Client: A tyrosine sits among charged side chains on a helical face of tubulin-specific chaperone A from Leotiomycetes. What does a nanobody need to fit there?

The target is: MAPPTPLAIATSSVNRLIKEEASYHKELSSQEARLAKLQDSTQEDENAEYQLKQERTAIEETRAVFPPLRQRIEDALEKLKDQLEAGQANGASEAEITAATETIENAKLAVSKK

The starting nanobody is: QVQLVESGGALVQPGGSLRLSCAASGFTGDFLIARWYRQAPGKEREWVAGIQRLIPTGSYEDSVKGRFTISRDDARNTVYLQMNSLKPEDTAVYYCAALVVDYDSDEDDYDYWGQGTQVTVSS

Backbone model:
Amino acid sequence: MAPPTPLAIATSSVNRLIKEEASYHKELSSQEARLAKLQDSTQEDENAEYQLKQERTAIEETRAVFPPLRQRIEDALEKLKDQLEAGQANGASEAEITAATETIENAKLAVSKK
Amino acid sequence: QVQLVESGGALVQPGGSLRLSCAASGFTGDFLIARWYRQAPGKEREWVAGIQRLIPTGSYEDSVKGRFTISRDDARNTVYLQMNSLKPEDTAVYYCAALVVDYDSDEDDYDYWGQGTQVTVSS
């Protein structure tokens, strides 16, 4: 089939980053649930303290991903907006325009959340 | 189906080196987070090292800092653990765990685990 258009590529790039961000949010939620369970056991021994330290470290590492990931989403979103404008001027298909527009709205929602 | 396979475990003398590999297959996508864990006989499993796609410097448990290096080869969907200056207390089964994203699947990926590879450090 024909190679994907620049608009389709830009749309796909943003959608992949949104999916990546959603996966990190799920991981963070799982980590926070594990931390809560560990905190329900009292600080009785070195092993419990060690497990808490490990889980807190994992949480902080996961949280550290969001600023650079959101920057990548913003950059990809900017490129997508440029490609949408060019595609509209050059007769991009209705399907490509709709997909790009929807992706822009989804990306705005993803970036505005913490 | 996503599969993780560890390899590279061996018997080495103290002071020796090993490189462990964790190869992922069964998906189209990336490692988002990869971690190495180890479990010595009679002990609980402990985290050893981790690496994230967007923050490529590794993180390490205190006892292995300066001796172990985690790295990734995205072209091969493989994560490595270079283990130098090995000590008897590094003896353990080493496990790879990873959060992957599969761009061709609607299913959300969870942490996947390998079966482990045995590292033994003794004379």

Consultant: Every structure and outcome here is a computed prediction, untested by experiment. Numbering runs sequentially along each chain, without an antibody scheme, so that tyrosine is target Tyr24.

Client: The first step is L99F/S105Q, in the binder's CDR3. Leu99 rests against target Glu27, and Ser105 has a backbone hydrogen bond to target Lys19. What happens?

Consultant: Predicted affinity falls, so the starting sequence remains the working design. The variant cannot be placed reliably on the target, leaving no contacts to explain the loss.

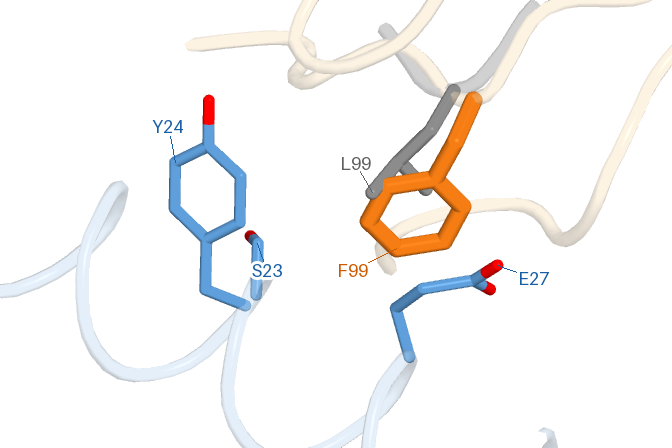
L99F near target Ser23, Tyr24 and Glu27, with the old side chain gray, the new one orange and target residues blue. In every panel, a dashed line is a polar contact in that particular model; the description keeps to bonds found in a majority of the models.

Client: And Q52R/V101L? Gln52 in CDR2 lies against target Glu61 and hydrogen-bonds to its backbone, while Val101 in CDR3 touches target Lys19.

Consultant: This is a poorer predicted binder and is dropped. Its position on the target is again uncertain, and neither replacement can be blamed alone.

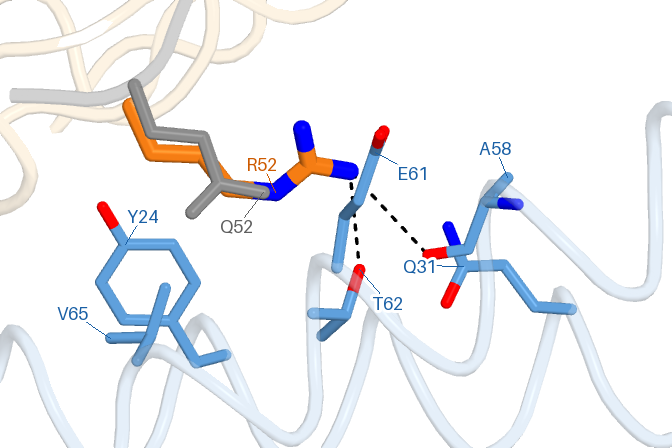
Q52R beside target Tyr24, Glu61, Thr62 and Val65.

Client: What about F31I/Q52F? Phe31 in CDR1 has no lasting target contact, and Gln52 meets target Glu61.

Consultant: The pair comes out ahead in the prediction and enters the working design. Phe52 lies against target Tyr24, Glu61, Thr62 and Val65, while Ile31 finds no regular partner. A ring filling this partly nonpolar hollow probably explains the gain, though the replacements are not separated.

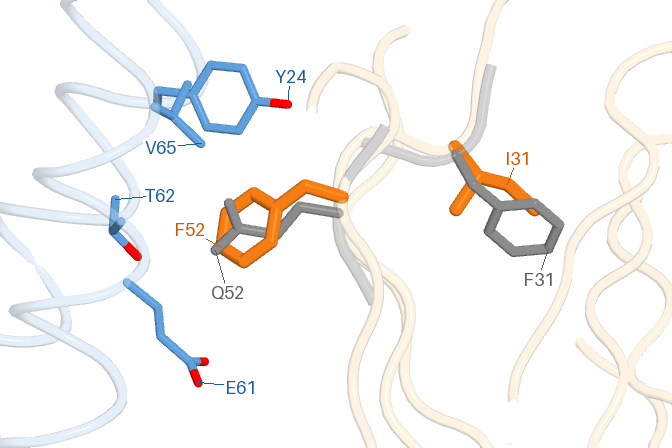
F31I/Q52F with target Tyr24, Glu61, Thr62 and Val65.

Client: Next is R53K/S59R, in CDR2. Arg53 forms a salt bridge with target Glu20 but sits near the similarly charged target Arg72. Ser59 hydrogen-bonds to target Glu61.

Consultant: Predicted affinity is about level, and neither is kept. Lys53 retains the bridge without the close approach to Arg72, while Arg59 touches Glu61 without the hydrogen bond. Target Glu20 gains a hydrogen bond from binder Tyr103 but also an acidic neighbor, binder Asp30. These effects may cancel.

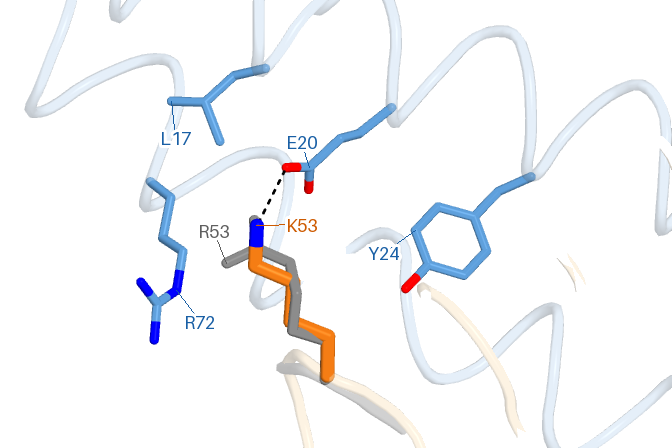
R53K near target Glu20, Tyr24 and Arg72.

Client: How does F52M fare? The binder's ring currently touches target Tyr24, Glu61, Thr62 and Val65.

Consultant: The prediction hardly moves, so Phe52 stays. Methionine misses Tyr24 but reaches the others, suggesting that a sizeable nonpolar side chain can serve here without being aromatic.

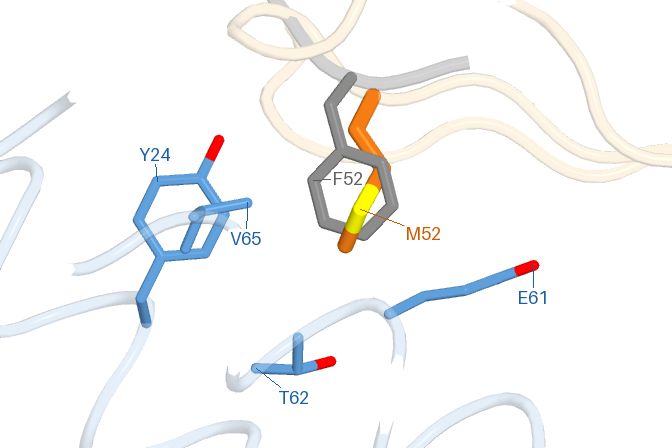
F52M among target Tyr24, Glu61, Thr62 and Val65.

Client: Then I55L, where the CDR2 isoleucine leans on target Val65?

Consultant: Predicted affinity rises, and Leu55 joins the working design. It reaches target Glu61 and Ala64 as well as Val65, and binder Leu54 now touches Val65 too. Leucine branches farther from the backbone than isoleucine, which seems to fit this helix surface better.

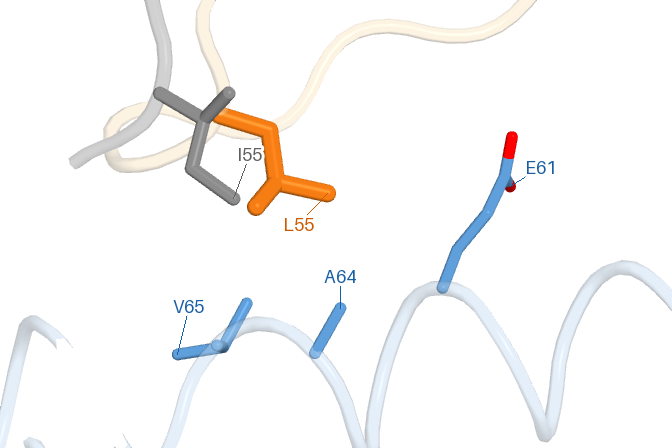
I55L against target Glu61, Ala64 and Val65.

Client: What does V101E do? The valine rests on target Lys19.

Consultant: It gives a predicted loss and is set aside. Glu101 still touches Lys19, but its negative charge lies near target Glu20, and binder Leu32 loses its backbone hydrogen bond to target Tyr24. Repulsion between the acids is a likely cause.

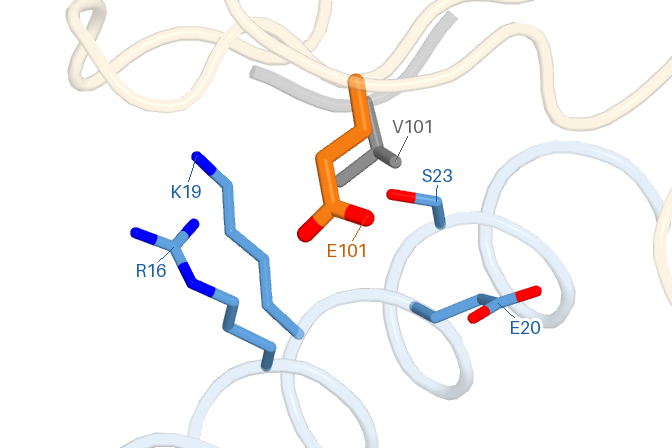
V101E near target Arg16, Lys19 and Glu20.

Client: The next step is L32S/R53F/Y103L. Leu32 in CDR1 covers target Glu20 and Tyr24, with that backbone bond. Arg53 pairs with Glu20, and Tyr103 in CDR3 lies on target Arg16.

Consultant: It comes out far behind in the prediction and is discarded. Ser32 keeps the backbone bond and hydrogen-bonds to Glu20, Phe53 only grazes Tyr24, and Leu103 touches target Arg16 and Lys19. Losing both the salt bridge and Leu32's nonpolar cover plausibly hurts, in unknown shares.

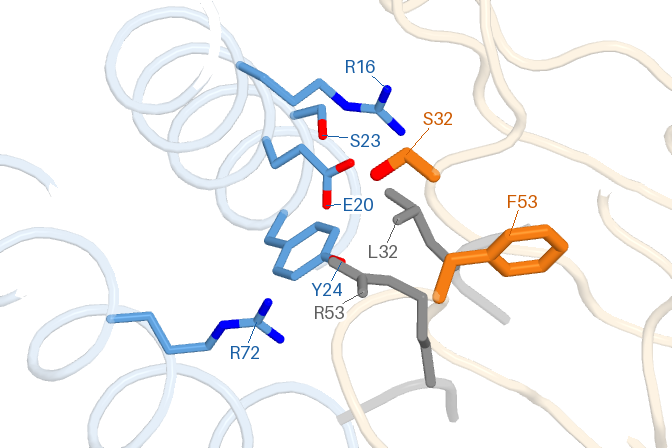
L32S/R53F with target Glu20, Tyr24 and Arg72.

Client: And S59K/V101D/D102E? Ser59 hydrogen-bonds to target Glu61, Val101 touches target Lys19, and Asp102 has a backbone bond to that lysine.

Consultant: Predicted affinity is much lower, so the working design stands. Asp101 forms a salt bridge with Lys19 and Glu102 keeps the backbone bond, but Lys59 merely touches target Glu61, which binder Leu55 no longer reaches. Those losses, or an acid at 101 again, may outweigh the new bridge.

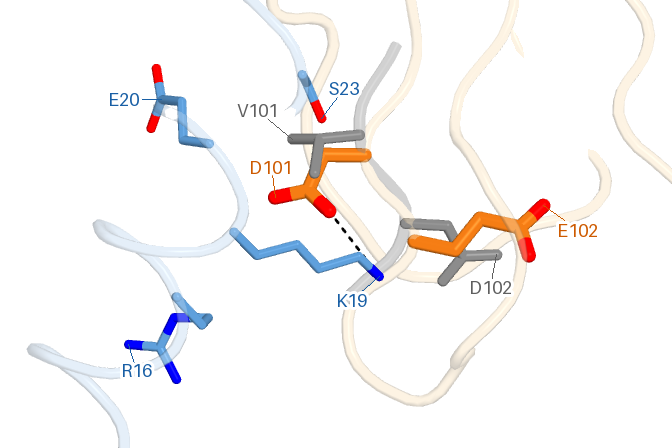
V101D/D102E near target Arg16, Lys19 and Glu20.

Client: What of F52Y/V101Q/Y110Q? Phe52 occupies the hollow by target Tyr24, Val101 meets target Lys19, and Tyr110 in CDR3 has no consistent partner.

Consultant: That is a large predicted gain, and all are carried forward. Tyr52 keeps the ring's contacts and adds a hydrogen bond to target Thr62. Gln101 still touches Lys19 and bonds to the backbone of target Arg16, while Gln110 stays unengaged. Binder Glu107 and Asp109 pick up Lys19, although Leu32's backbone bond goes. A neutral amide may suit 101 by bonding without repelling target Glu20, but this step cannot assign credit.

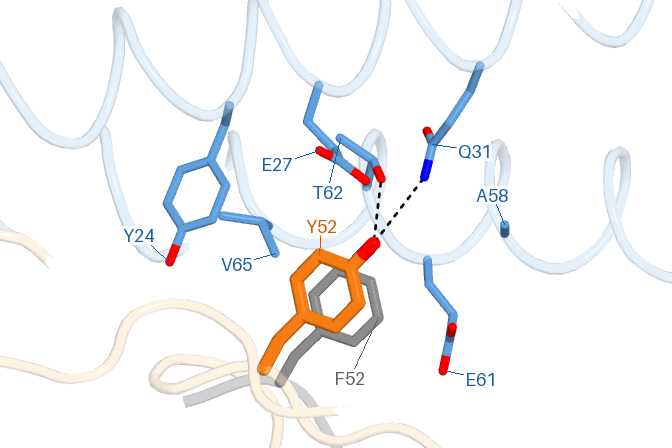
F52Y among target Tyr24, Glu61, Thr62 and Val65.

Client: Now L32Q/R35N/Q101E. Leu32 covers target Glu20 and Tyr24, Arg35 in CDR1 has a salt bridge to target Glu27, and Gln101 engages target Arg16 and Lys19.

Consultant: Predicted affinity falls steeply, and none is retained. The nanobody shifts on the target. Gln32 hydrogen-bonds to Glu20, but Asn35 loses the bridge, Glu101 only brushes Arg16, and binder Glu107 and Asp109 lose their bonds to Lys19. Removing a positive charge and adding a negative one probably suits this acidic stretch badly.

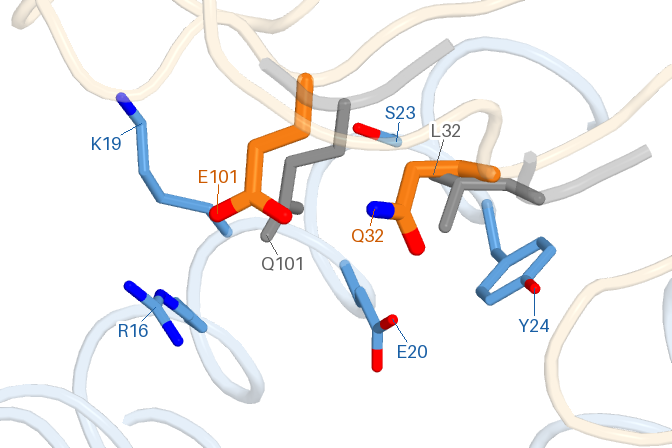
L32Q/Q101E with target Arg16, Lys19, Glu20 and Tyr24.

Client: How about A34V/Y52P/Q110Y? Binder Ala34 and Gln110 make no regular target contact, while Tyr52 fills the hollow and bonds to target Thr62.

Consultant: The result is a far poorer predicted binder and goes no further. Val34 and Tyr110 find no partners, Pro52 reaches only target Glu61 and Val65, and the nanobody moves, breaking binder Asp108's salt bridge to target Lys26. Proline is the natural suspect, being small and restrictive to the backbone, though Val34 could disturb the fold.

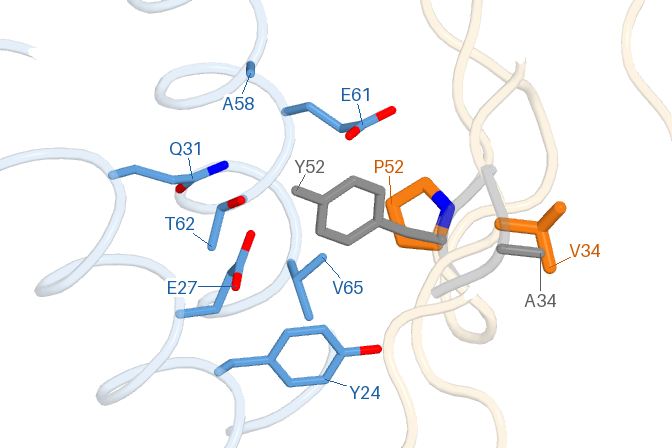
A34V/Y52P with target Tyr24, Glu61, Thr62 and Val65.

Client: What follows from Y52F/Q101L? The old side chains hydrogen-bond to target Thr62 and the backbone of target Arg16, respectively.

Consultant: It comes out behind in the prediction, so Tyr52 and Gln101 stay. Both bonds vanish, though Phe52 keeps the ring's other contacts. Leu101 lies against target Lys19 and Glu20, while binder Glu107 and Asp109 let go of Lys19. That disturbed CDR3 network may account for the loss.

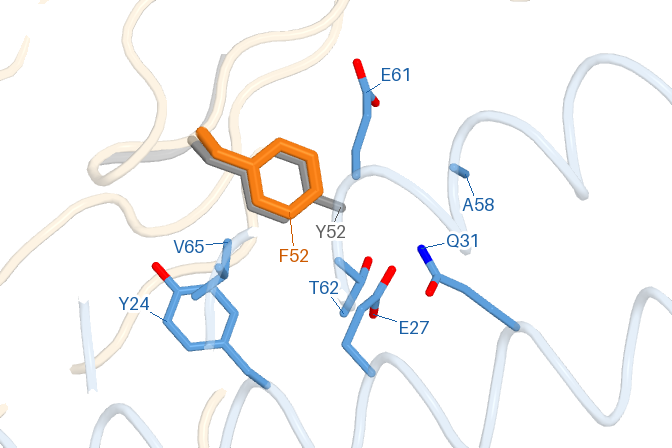
Y52F beside target Tyr24, Thr62 and Val65.

Client: And S105D, where the binder's serine has a backbone bond to target Lys19?

Consultant: Predicted affinity is essentially unchanged, and Ser105 remains. Aspartate makes the same bond, as one might expect when the main chain supplies the contact.

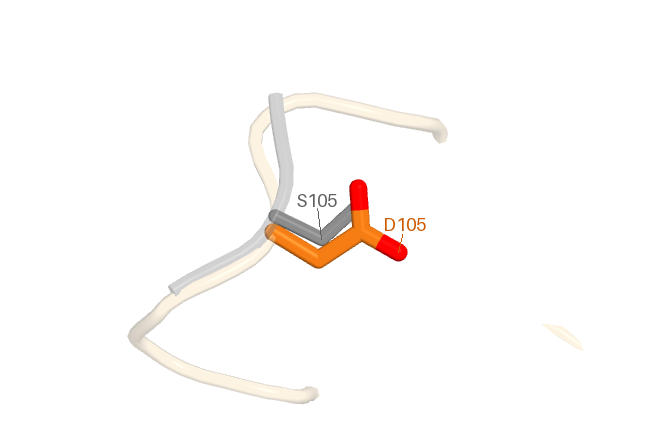
S105D, with no target residue near enough to draw.

Client: Next comes Y52F/D109N. Tyr52 bonds to target Thr62. Asp109 touches target Lys19 and Ser23, with a salt bridge to the former and a hydrogen bond to the latter.

Consultant: The prediction is roughly a tie, leaving the working design as it is. Phe52 still fills the hollow, and Asn109 still touches Lys19 and bonds to Ser23. Both the Thr62 bond and this salt bridge appear dispensable, which points to Q101L as the main cost in Y52F/Q101L.

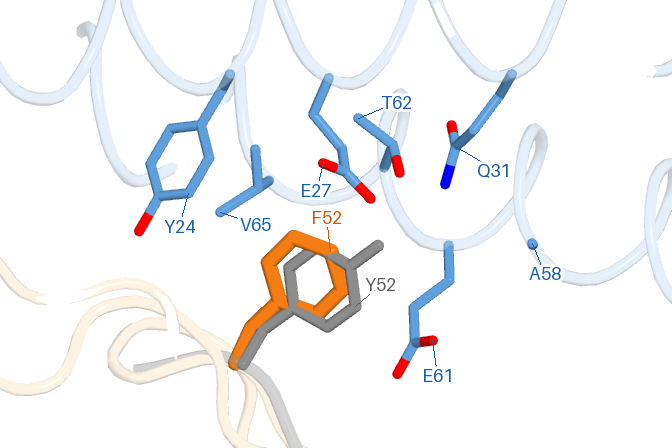
Y52F with target Tyr24, Glu61, Thr62 and Val65.

Client: What about D102N? In the working design, Asp102 only skims target Lys19.

Consultant: There is no clear predicted gain or loss, so Asp102 stays. Asn102 makes the same glancing contact, probably too marginal for its charge to matter.

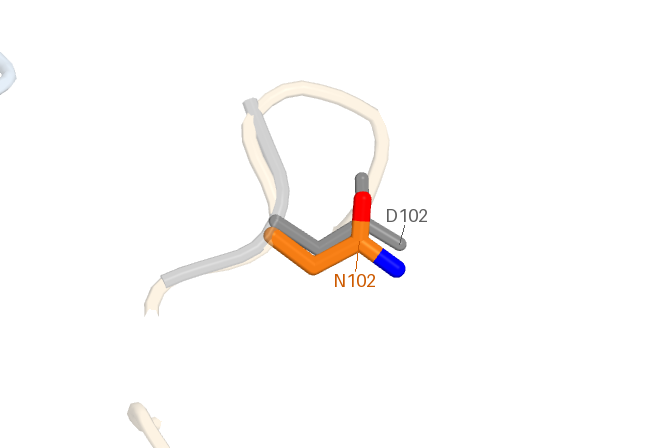
D102N, with no target residue within drawing range.

Client: Then Y52S/Y103E/D109H? Tyr52 sits in the hollow, Tyr103 lies on target Arg16, and Asp109 holds target Lys19 and Ser23.

Consultant: The predicted loss is large, and the set is dropped. Ser52 scarcely reaches target Val65, Glu103 only brushes Arg16 and Lys19, and His109 turns to target Lys26 and Glu27. An emptied hollow would fit the proline result, but the other replacements may contribute.

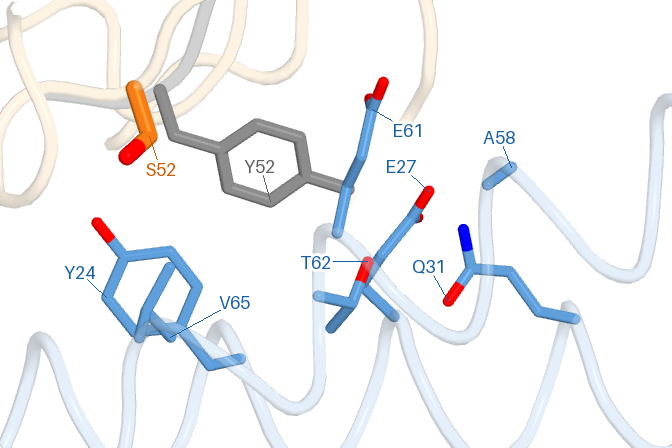
Y52S among target Tyr24, Glu61, Thr62 and Val65.

Client: How does L32R do? The leucine lies across target Glu20 and Tyr24.

Consultant: Predicted affinity falls sharply, so Leu32 is kept. Arg32 touches Glu20 without forming a salt bridge and hydrogen-bonds to target Ser23, leaving Tyr24. Binder Ile33 also loses target Glu27. As with serine and glutamine here, a new polar bond seems a poor exchange for nonpolar contact with the tyrosine.

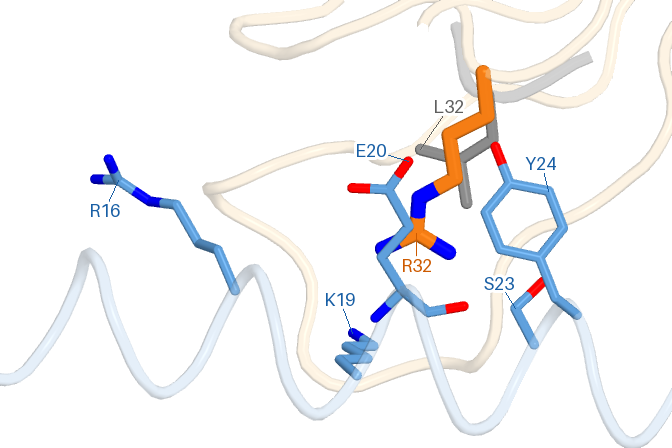
L32R near target Glu20, Ser23 and Tyr24.

Client: And E107S? Glu107 in CDR3 has a backbone bond to target Lys19.

Consultant: It comes out about even in the prediction and is not adopted. Ser107 preserves the bond, so the side chain probably contributes little.

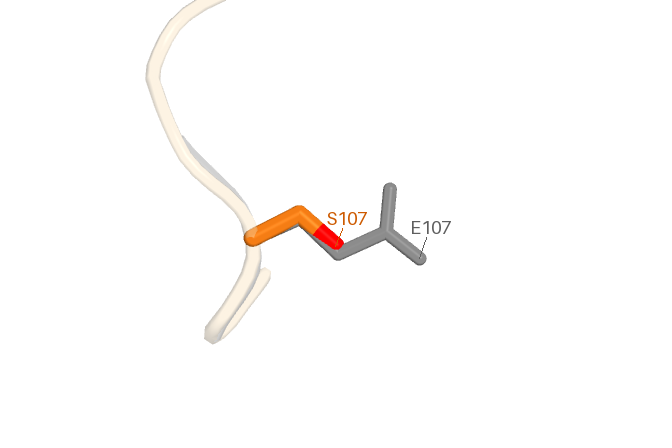
E107S, with no target residue close enough to show.

Client: Which design is best overall?

Consultant: The one carrying F31I/Q52Y/I55L/V101Q/Y110Q. Its predicted affinity is far higher than the starting nanobody's, and its interface is modelled with confidence.

Its sequence is: QVQLVESGGALVQPGGSLRLSCAASGFTGDILIARWYRQAPGKEREWVAGIYRLLPTGSYEDSVKGRFTISRDDARNTVYLQMNSLKPEDTAVYYCAALVQDYDSDEDDQDYWGQGTQVTVSS

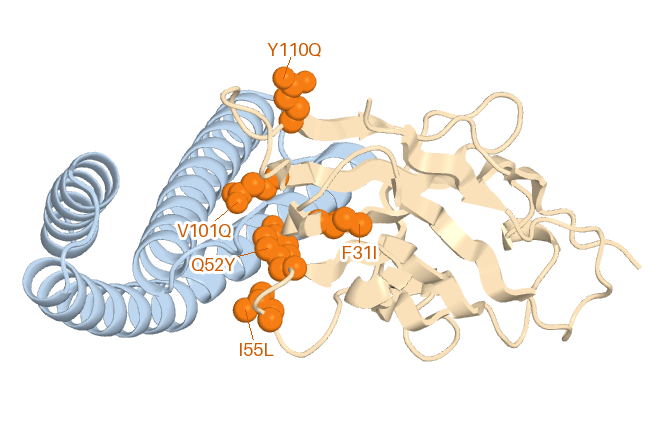
The whole final complex, with the target pale blue, the binder pale orange and side chains that differ from the start as orange spheres.

Client: So what does this target want from a binder?

Consultant: The predictions favor a nonpolar center: binder Leu32 on target Tyr24, a bulky residue at 52 between target Tyr24 and Val65, and Leu55 against target Ala64 and Val65. Tyrosine, phenylalanine and methionine all appear to serve at 52.

Around that center, they favor neutral, hydrogen-bonding glutamine at 101 and positive residues at 35 and 53, facing target Glu27 and Glu20, though the evidence for those bridges comes from combined replacements. Binder positions 102, 105 and 107 tolerate the polar replacements made singly. The predictions argue against polar or charged residues at 32 and acids at 101 and, less directly, against leucine at 101 and small side chains at 52.